# Designing an antibody Fv against an OGFr domain protein from Marinicauda pacifica

Target, an opioid growth factor receptor (OGFr) conserved domain-containing protein: MLTLGQNEEACVSALLEFLEGEGLPGHGLTIDEILASSNDQLERDHQFIQWVFPNRQPSRFNWSAPVLTEAEIEGICQSGVAAVYLRRALARMRKFYSETDAWMAPKDHNHLRITRILEAAALLLGIDEARRFLHFVEERVSNGETPVS

Starting Fv, numbered sequentially along each chain: VH: QVQLVQSGAEVKKPGSSVKVSCKASGGTFSNNWYSWVRQAPGQGLEWMGWIYTLDGGTNYAQKFQGRVIITADESSNTAYMELNSLKSEDTAVYYCAKELSKKKRKKGKITYDYNIIWGQGTMVTVSS VL: DIVLTQTPLSLPVSLGDQASISCRSSQSLTFLSLFILYHWYLQKPGQSPKLLIYKRPNHYSGVPDRFSGSGSGTDFTLKISRVEAEDLGVYFCSQDHVLEVGTFGAGTKLELK

In silico complex, binder last:
Amino acid sequence: MLTLGQNEEACVSALLEFLEGEGLPGHGLTIDEILASSNDQLERDHQFIQWVFPNRQPSRFNWSAPVLTEAEIEGICQSGVAAVYLRRALARMRKFYSETDAWMAPKDHNHLRITRILEAAALLLGIDEARRFLHFVEERVSNGETPVS
Amino acid sequence: QVQLVQSGAEVKKPGSSVKVSCKASGGTFSNNWYSWVRQAPGQGLEWMGWIYTLDGGTNYAQKFQGRVIITADESSNTAYMELNSLKSEDTAVYYCAKELSKKKRKKGKITYDYNIIWGQGTMVTVSS
Amino acid sequence: DIVLTQTPLSLPVSLGDQASISCRSSQSLTFLSLFILYHWYLQKPGQSPKLLIYKRPNHYSGVPDRFSGSGSGTDFTLKISRVEAEDLGVYFCSQDHVLEVGTFGAGTKLELK
């Protein structure tokens, strides 16, 4: 008699382990440490976004950037721990965009970051989570409120 | 007042290269987007690529990938476009353009005024 | 690369006519759409292009009120309520953003009948 595949041994990957709180391969930083970084540190760090908010986009030229596989998507979507960290990451980025305003220029590298955040949220947490973040960004742009920091 | 002044016209042989300069004055050079656009005689505008002067990041239109190199020299406030392996079809006016945005604050709201400043154009003629 | 399909390519008018020029982007609607810049330019013979409308509805400084920009999603339109002689020339739509190289439409020649 074949048993149903209730095996929780879906693809184990460095990316899933990172999103569950383990340190980055080779770097040692945890997602907790990244989320605790200051706004200036997050602005200057051009690598964290690809690990915290991964997507399916293959790199053409560079890179160590992770590219999500279907097995990784399934594993992350089934991980309650990863979901908690991803929602905390979304909250941290909302804080960042609430407290800064340079990204509201017509053209800014944060436009790439926000796009990636939305894509990862839709893929890994669901479209409603992505829509909430999108509405936050749209509201911030239309209101132009003075930054808190 | 921001100005972009480009290098003078050039005549080139097929297979050679050209490097056009675009000197910015009257504003800041760093942390800006500089684009290169060309227009063959009687034809439309054709976007070649851009450079972001804060980190030197570039992006090139597929048509020019592998033939175009866009660079910037902050010490001279000058952007450059080099086009290699020239063909007669590369005969065109080459423009640089700088995006200019200015933050405005009105009662806690932040908006941006926007402009694109164009250089005067550089005619490059490729003939045998 | 993204393609902008501009229509019509030639627009013969009489002075005082309304004119309308359309542009459609091949870009799929994505979250990127939030940050895409859509512009309109006028180019007269022997001159650099001049910005008319930026970020779709916004007038550039000094552009007459008879020009208006509109649109949503991947479509945007330039309208001239009453064409004057100084409005003759070639109009280009453009799309720009950080992820990809910008693009121009093929142009619309606004000319007298």

Every structure and binding outcome here was predicted, and nothing was measured.

## 1. VH W33F/Y112W

VH W33 (CDR-H1) lay against target K107. VH Y112 (CDR-H3) covered target M104, A105 and P106 and hydrogen-bonded to the D101 backbone. With both replaced, predicted affinity was higher, and the pair was carried forward.

VH F33 reached beyond target K107 to D108 and H109. VH W112 added target A102 and moved its hydrogen bond to the M104 backbone. Either ring may have helped by covering more of this stretch.

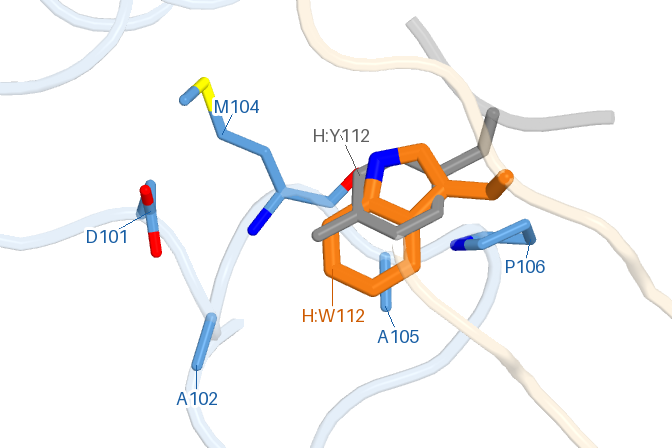
VH Y112W near target D101, A102 and M104–P106, with the old side chain gray, the new one orange and target residues blue. Each close-up shows one of several predicted models, with close polar atoms joined by dashes; the description keeps to bonds found in a majority of the models.

## 2. VH G57E, VL L99N

VH G57 (CDR-H2) had no lasting contact, while VL L99 (CDR-L3) rested on target L112 and T115. The model judged this design more likely to bind, and it became the best design so far.

VL N99 kept both neighbors and hydrogen-bonded to target T115, whereas VH E57 only grazed target F61 and L112. Pairing an amide with the threonine was a plausible benefit, though the substitutions were not tested separately.

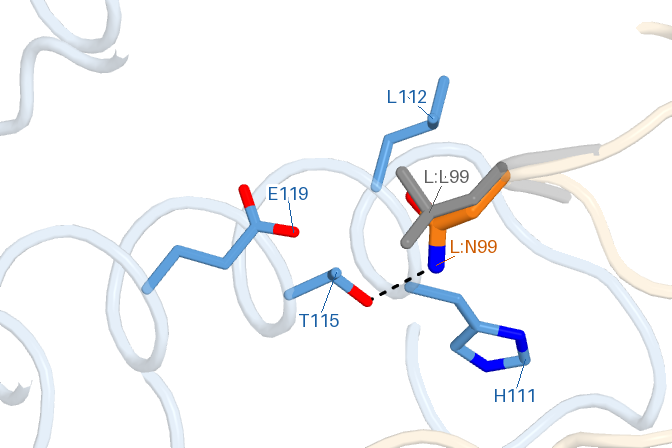
VL L99N beside target H111, L112, T115 and E119.

## 3. VL L32G/P57T

VL L32 (CDR-L1) touched the helical target residues T115 and L118, and VL P57 (CDR-L2) had no stable partner. Predicted affinity was about the same, so neither substitution was kept.

Neither new residue engaged the target. Nearby, VL F31 gained target A130, and VL L34 gained V137 but lost V141, so the loop may have adjusted to the missing leucine.

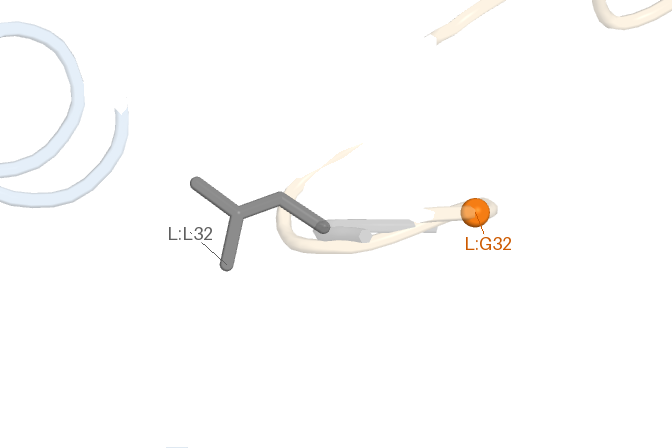
VL L32G, with the old binder overlaid on the new pose and no target residue near enough to draw.

## 4. VH F33N/D55W/K109L, VL F31M

VH F33 spanned target K107–H109, VH D55 (CDR-H2) met target H46 and F61, and VH K109 (CDR-H3) met target E145. VL F31 sat on target L118 and I127. These substitutions were predicted to destabilize the complex greatly and were discarded.

VH N33 only brushed target K107, and VH W55 traded F61 for H109. VH L109 added target T146, while VL M31 retained only L118. VL N99 also came away from target T115. Losing the ring at VH 33 was a likely cost, but not an isolated one.

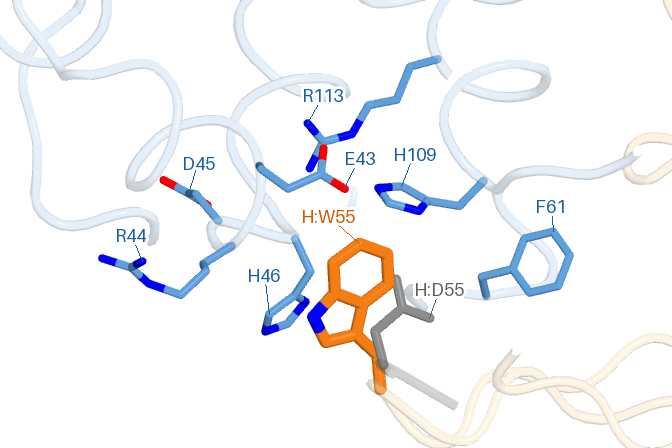
VH D55W among target E43–H46, F61, H109 and R113.

## 5. VH L54R/G56Y/K103R/K106N

In CDR-H2, VH L54 grazed target E43 and VH G56 grazed target F61. In CDR-H3, VH K103 formed a salt bridge with target D101, and VH K106 had no steady partner. Predicted affinity was lower, and the design was dropped.

VH R54 gained a salt bridge to target E43 and hydrogen bonds to H109 and the E43 backbone. VH R103 preserved its salt bridge, while VH Y56 and N106 made no lasting contact. VH F33 lost target H109, perhaps displaced by the incoming arginine. The added polar bonds did not yield a net gain.

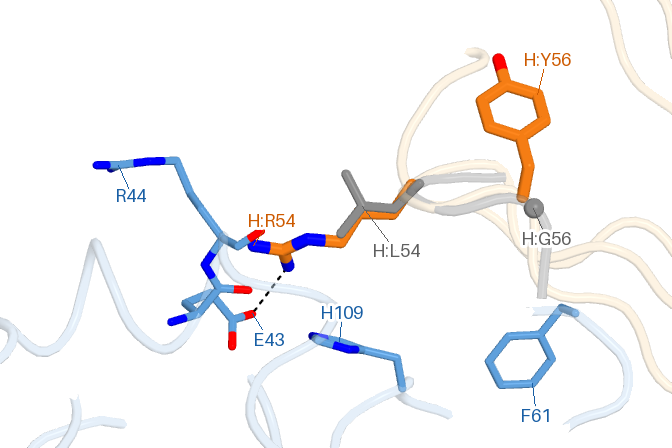
VH L54R/G56Y with target E43, R44, F61 and H109.

## 6. VH W50V/I110H, VL N58Y/Y60W

VH W50 (CDR-H2) leaned on target L112. VH I110 (CDR-H3) touched target D101 and shared a backbone hydrogen bond with G144. VL N58 and Y60 (CDR-L2) had no regular contacts. By the model, this design was far less likely to bind, and it was set aside.

It could not be placed reliably on the target, so contacts offered no explanation. One possibility was that valine was too small to replace the tryptophan against target L112.

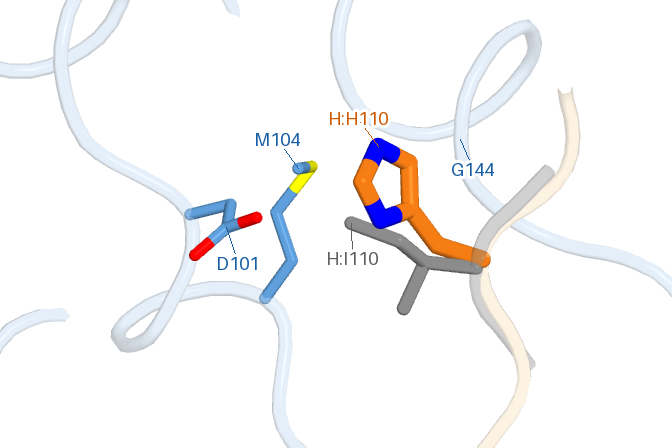
VH I110H with target D101, M104 and G144.

## 7. VH Y52S, VL L32A/Y60D

VH Y52 (CDR-H2) lay against target H109 and VL L32 against target T115 and L118, while VL Y60 had no stable partner. The combination was expected to reduce affinity sharply and was not kept.

Again, no trustworthy pose emerged. Since glycine had been tolerated at VL 32, the missing tyrosines were the likelier causes: VH Y52 for its direct contact, or VL Y60, also replaced in design 6, for an indirect role.

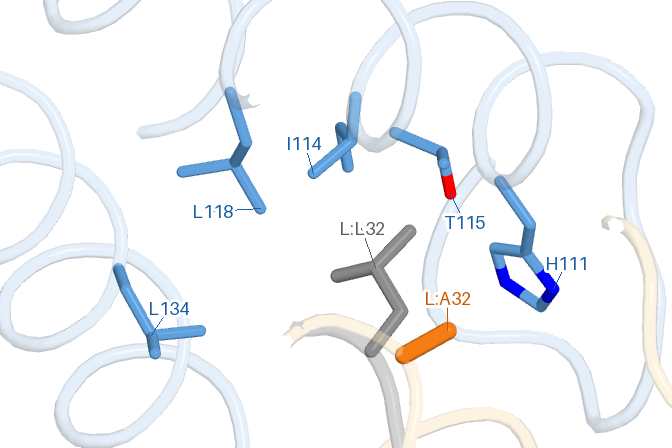
VL L32A with target H111, I114, T115, L118 and L134.

## 8. VH G56A, VL N58D

VH G56 lightly touched target F61, and VL N58 had no consistent contact. Predicted affinity was essentially unchanged, and the best design so far stood.

Neither replacement engaged the target, although VL Y54 picked up target P106. Both positions were probably too peripheral for such modest changes to matter.

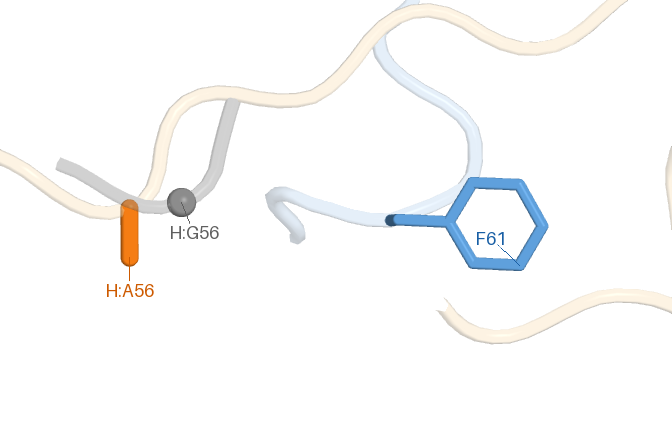
VH G56A near target F61.

## 9. VH D55L, VL L32N/F35T/H97T

VH D55 contacted target H46 and F61, and VL L32 contacted target T115 and L118. VL F35 (CDR-L1) nestled among target H111, I114, V137 and V141, while VL H97 (CDR-L3) had no steady partner. The substitutions were predicted to destabilize the complex and were discarded.

VL T35 only skimmed target T115, VL N32 and T97 made no lasting contact, and VL L34 lost target E138. VH L55 exchanged target F61 for R44. The likeliest cost was at VL 35, where a small polar side chain could hardly fill a mostly hydrophobic site between helices.

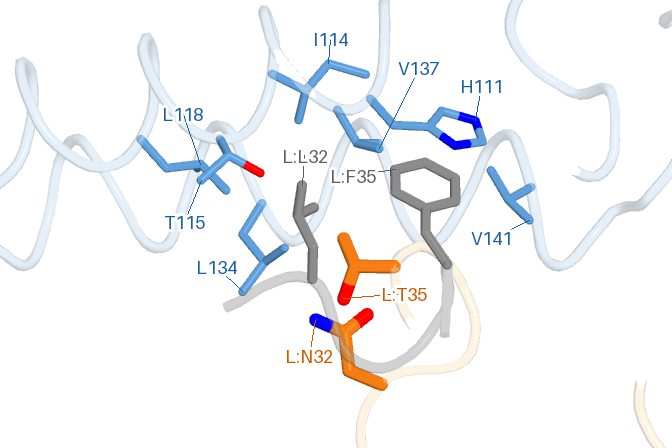
VL L32N/F35T with target H111, I114, T115, L118, L134, V137 and V141.

## 10. VH L54G/S101N, VL F31E

VH L54 made only glancing contact with target E43, as did VH S101 (CDR-H3) with target A105 and P106. VL F31 rested on target L118 and I127. This set was expected to enhance affinity and became the best design so far.

The VH G54 backbone hydrogen-bonded to target H46. VH N101 settled against target A105 and hydrogen-bonded to the K107 backbone, and VH F33 gained target L112. VL E31 had no stable contact, so a closer fit of VH to the target's loops probably outweighed any loss there.

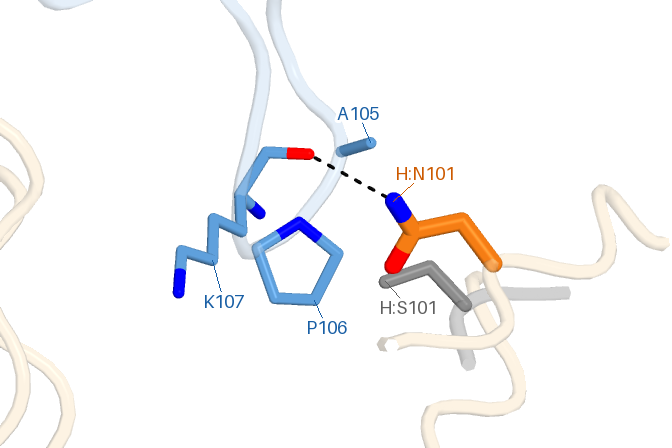
VH S101N beside target A105, P106 and K107.

## 11. VH E99D/I110L, VL L34I/V98P

VH E99 (CDR-H3) touched target K107, and VH I110 touched target D101. VL L34 (CDR-L1) lay along target V137, E138 and V141, and VL V98 (CDR-L3) met target K107, H111 and L112. Predicted affinity rose, and all the substitutions were carried forward.

VH D99 and VL I34 kept their partners, VH L110 grazed target D101 and T146, and VL P98 retained only H111. VL L32 gained contact with target L118, but the VH K103 salt bridge and VL N99 hydrogen bond disappeared. The contacts did not explain the improvement, though proline may have stiffened CDR-L3 in a useful shape.

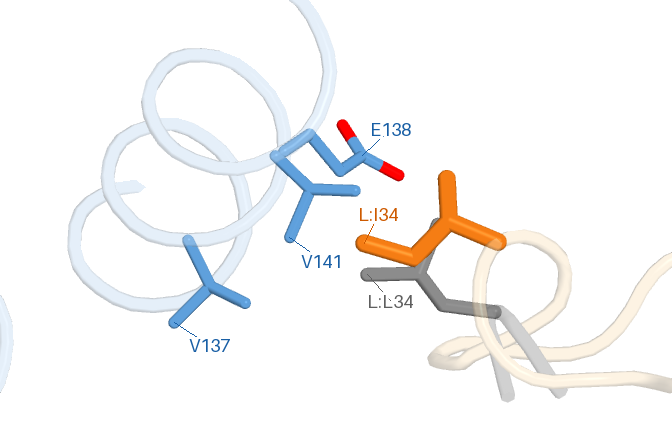
VL L34I against target V137, E138 and V141.

## 12. VH G54I, VL L32Y

VH G54 hydrogen-bonded through its backbone to target H46, and VL L32 sat on target I114, T115 and L118. The resulting design was less likely to bind, by the model, and was dropped.

VH I54 touched target H46 without the hydrogen bond, which leucine and arginine had also lacked, suggesting that glycine allowed the backbone to approach. VL Y32 shifted to target L118 and A130, perhaps too bulky for the leucine's site.

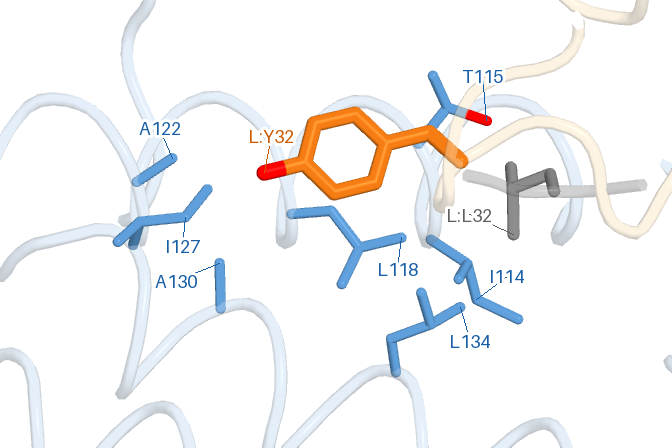
VL L32Y with target I114, T115, L118, A122, I127, A130 and L134.

## 13. VH N101D, VL L32I/I34F

VH N101 lay on target A105 and P106 and hydrogen-bonded to the K107 backbone. VL L32 touched target I114, T115 and L118, and VL I34 touched target V137, E138 and V141. Predicted affinity fell, so these substitutions were not kept.

The aspartate at VH 101 held only target A105, possibly because it could not donate a hydrogen bond as asparagine could. VL I32 lost contact, and VL F34 lost target V137. Salt bridges from VH K103 and R105 to target D101 returned, as did the VL N99 hydrogen bond, but apparently did not compensate.

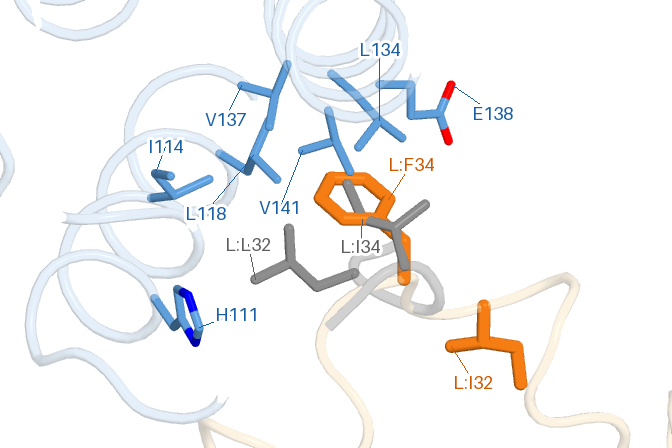
VL L32I/I34F with target H111, I114, L118, L134, V137, E138 and V141.

## 14. VH Y52F/L110F

VH Y52 rested on target H109, while VH L110 just reached target D101 and T146. The model found this design about as likely to bind, and the best design so far was retained.

VH F52 kept target H109, suggesting that the hydroxyl was dispensable. VH F110 merely brushed target E145, remaining at the edge of the interface.

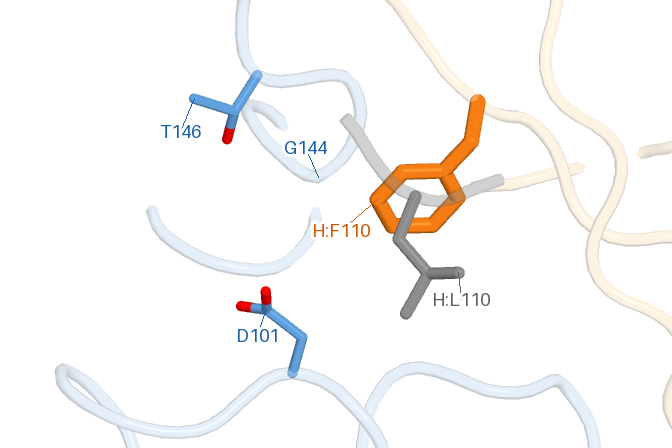
VH L110F with target D101, G144 and T146.

## The best design and the target's preferences

Design 11 was the best overall, carrying VH W33F/L54G/G57E/E99D/S101N/I110L/Y112W and VL F31E/L34I/V98P/L99N. Its predicted affinity was far higher than that of the starting Fv, with moderate confidence in the modelled interface.

Final sequence: VH: QVQLVQSGAEVKKPGSSVKVSCKASGGTFSNNFYSWVRQAPGQGLEWMGWIYTGDGETNYAQKFQGRVIITADESSNTAYMELNSLKSEDTAVYYCAKDLNKKKRKKGKLTWDYNIIWGQGTMVTVSS VL: DIVLTQTPLSLPVSLGDQASISCRSSQSLTELSIFILYHWYLQKPGQSPKLLIYKRPNHYSGVPDRFSGSGSGTDFTLKISRVEAEDLGVYFCSQDHPNEVGTFGAGTKLELK

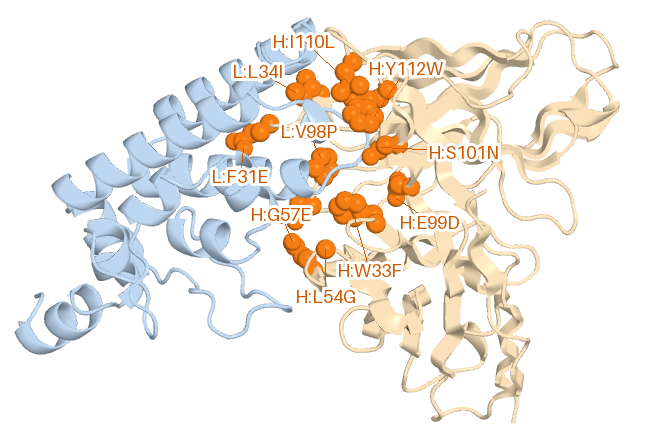
The final complex, with the target pale blue, the binder pale orange and side chains changed from the start as orange spheres.

The predictions favored aromatic cover over target M104–L112, supplied by VH F33, W50, W112, Y114 and either tyrosine or phenylalanine at VH 52. Around target K107, they favored VH N101 for a backbone hydrogen bond, with acidic VH D99 and VL D96 alongside, the latter forming a salt bridge. Glycine at VH 54 appeared to suit target H46.

On the target's helices, the favored arrangement was the ring of VL F35 among W103, H111, I114, V137 and V141, with aliphatic VL L32 and I34 beside it. VL P98 met target H111, and VL N99 met L112 and T115.

The predictions argued against small replacements for the rings at VH 33, 50 and 52 or VL 35, bulky residues at VH 54 and 55, and aromatics at VL 32 and 34. Each was tried only alongside other substitutions, so these cautions remained inferences. Salt bridges to target E43 or D101 did not by themselves signal higher predicted affinity.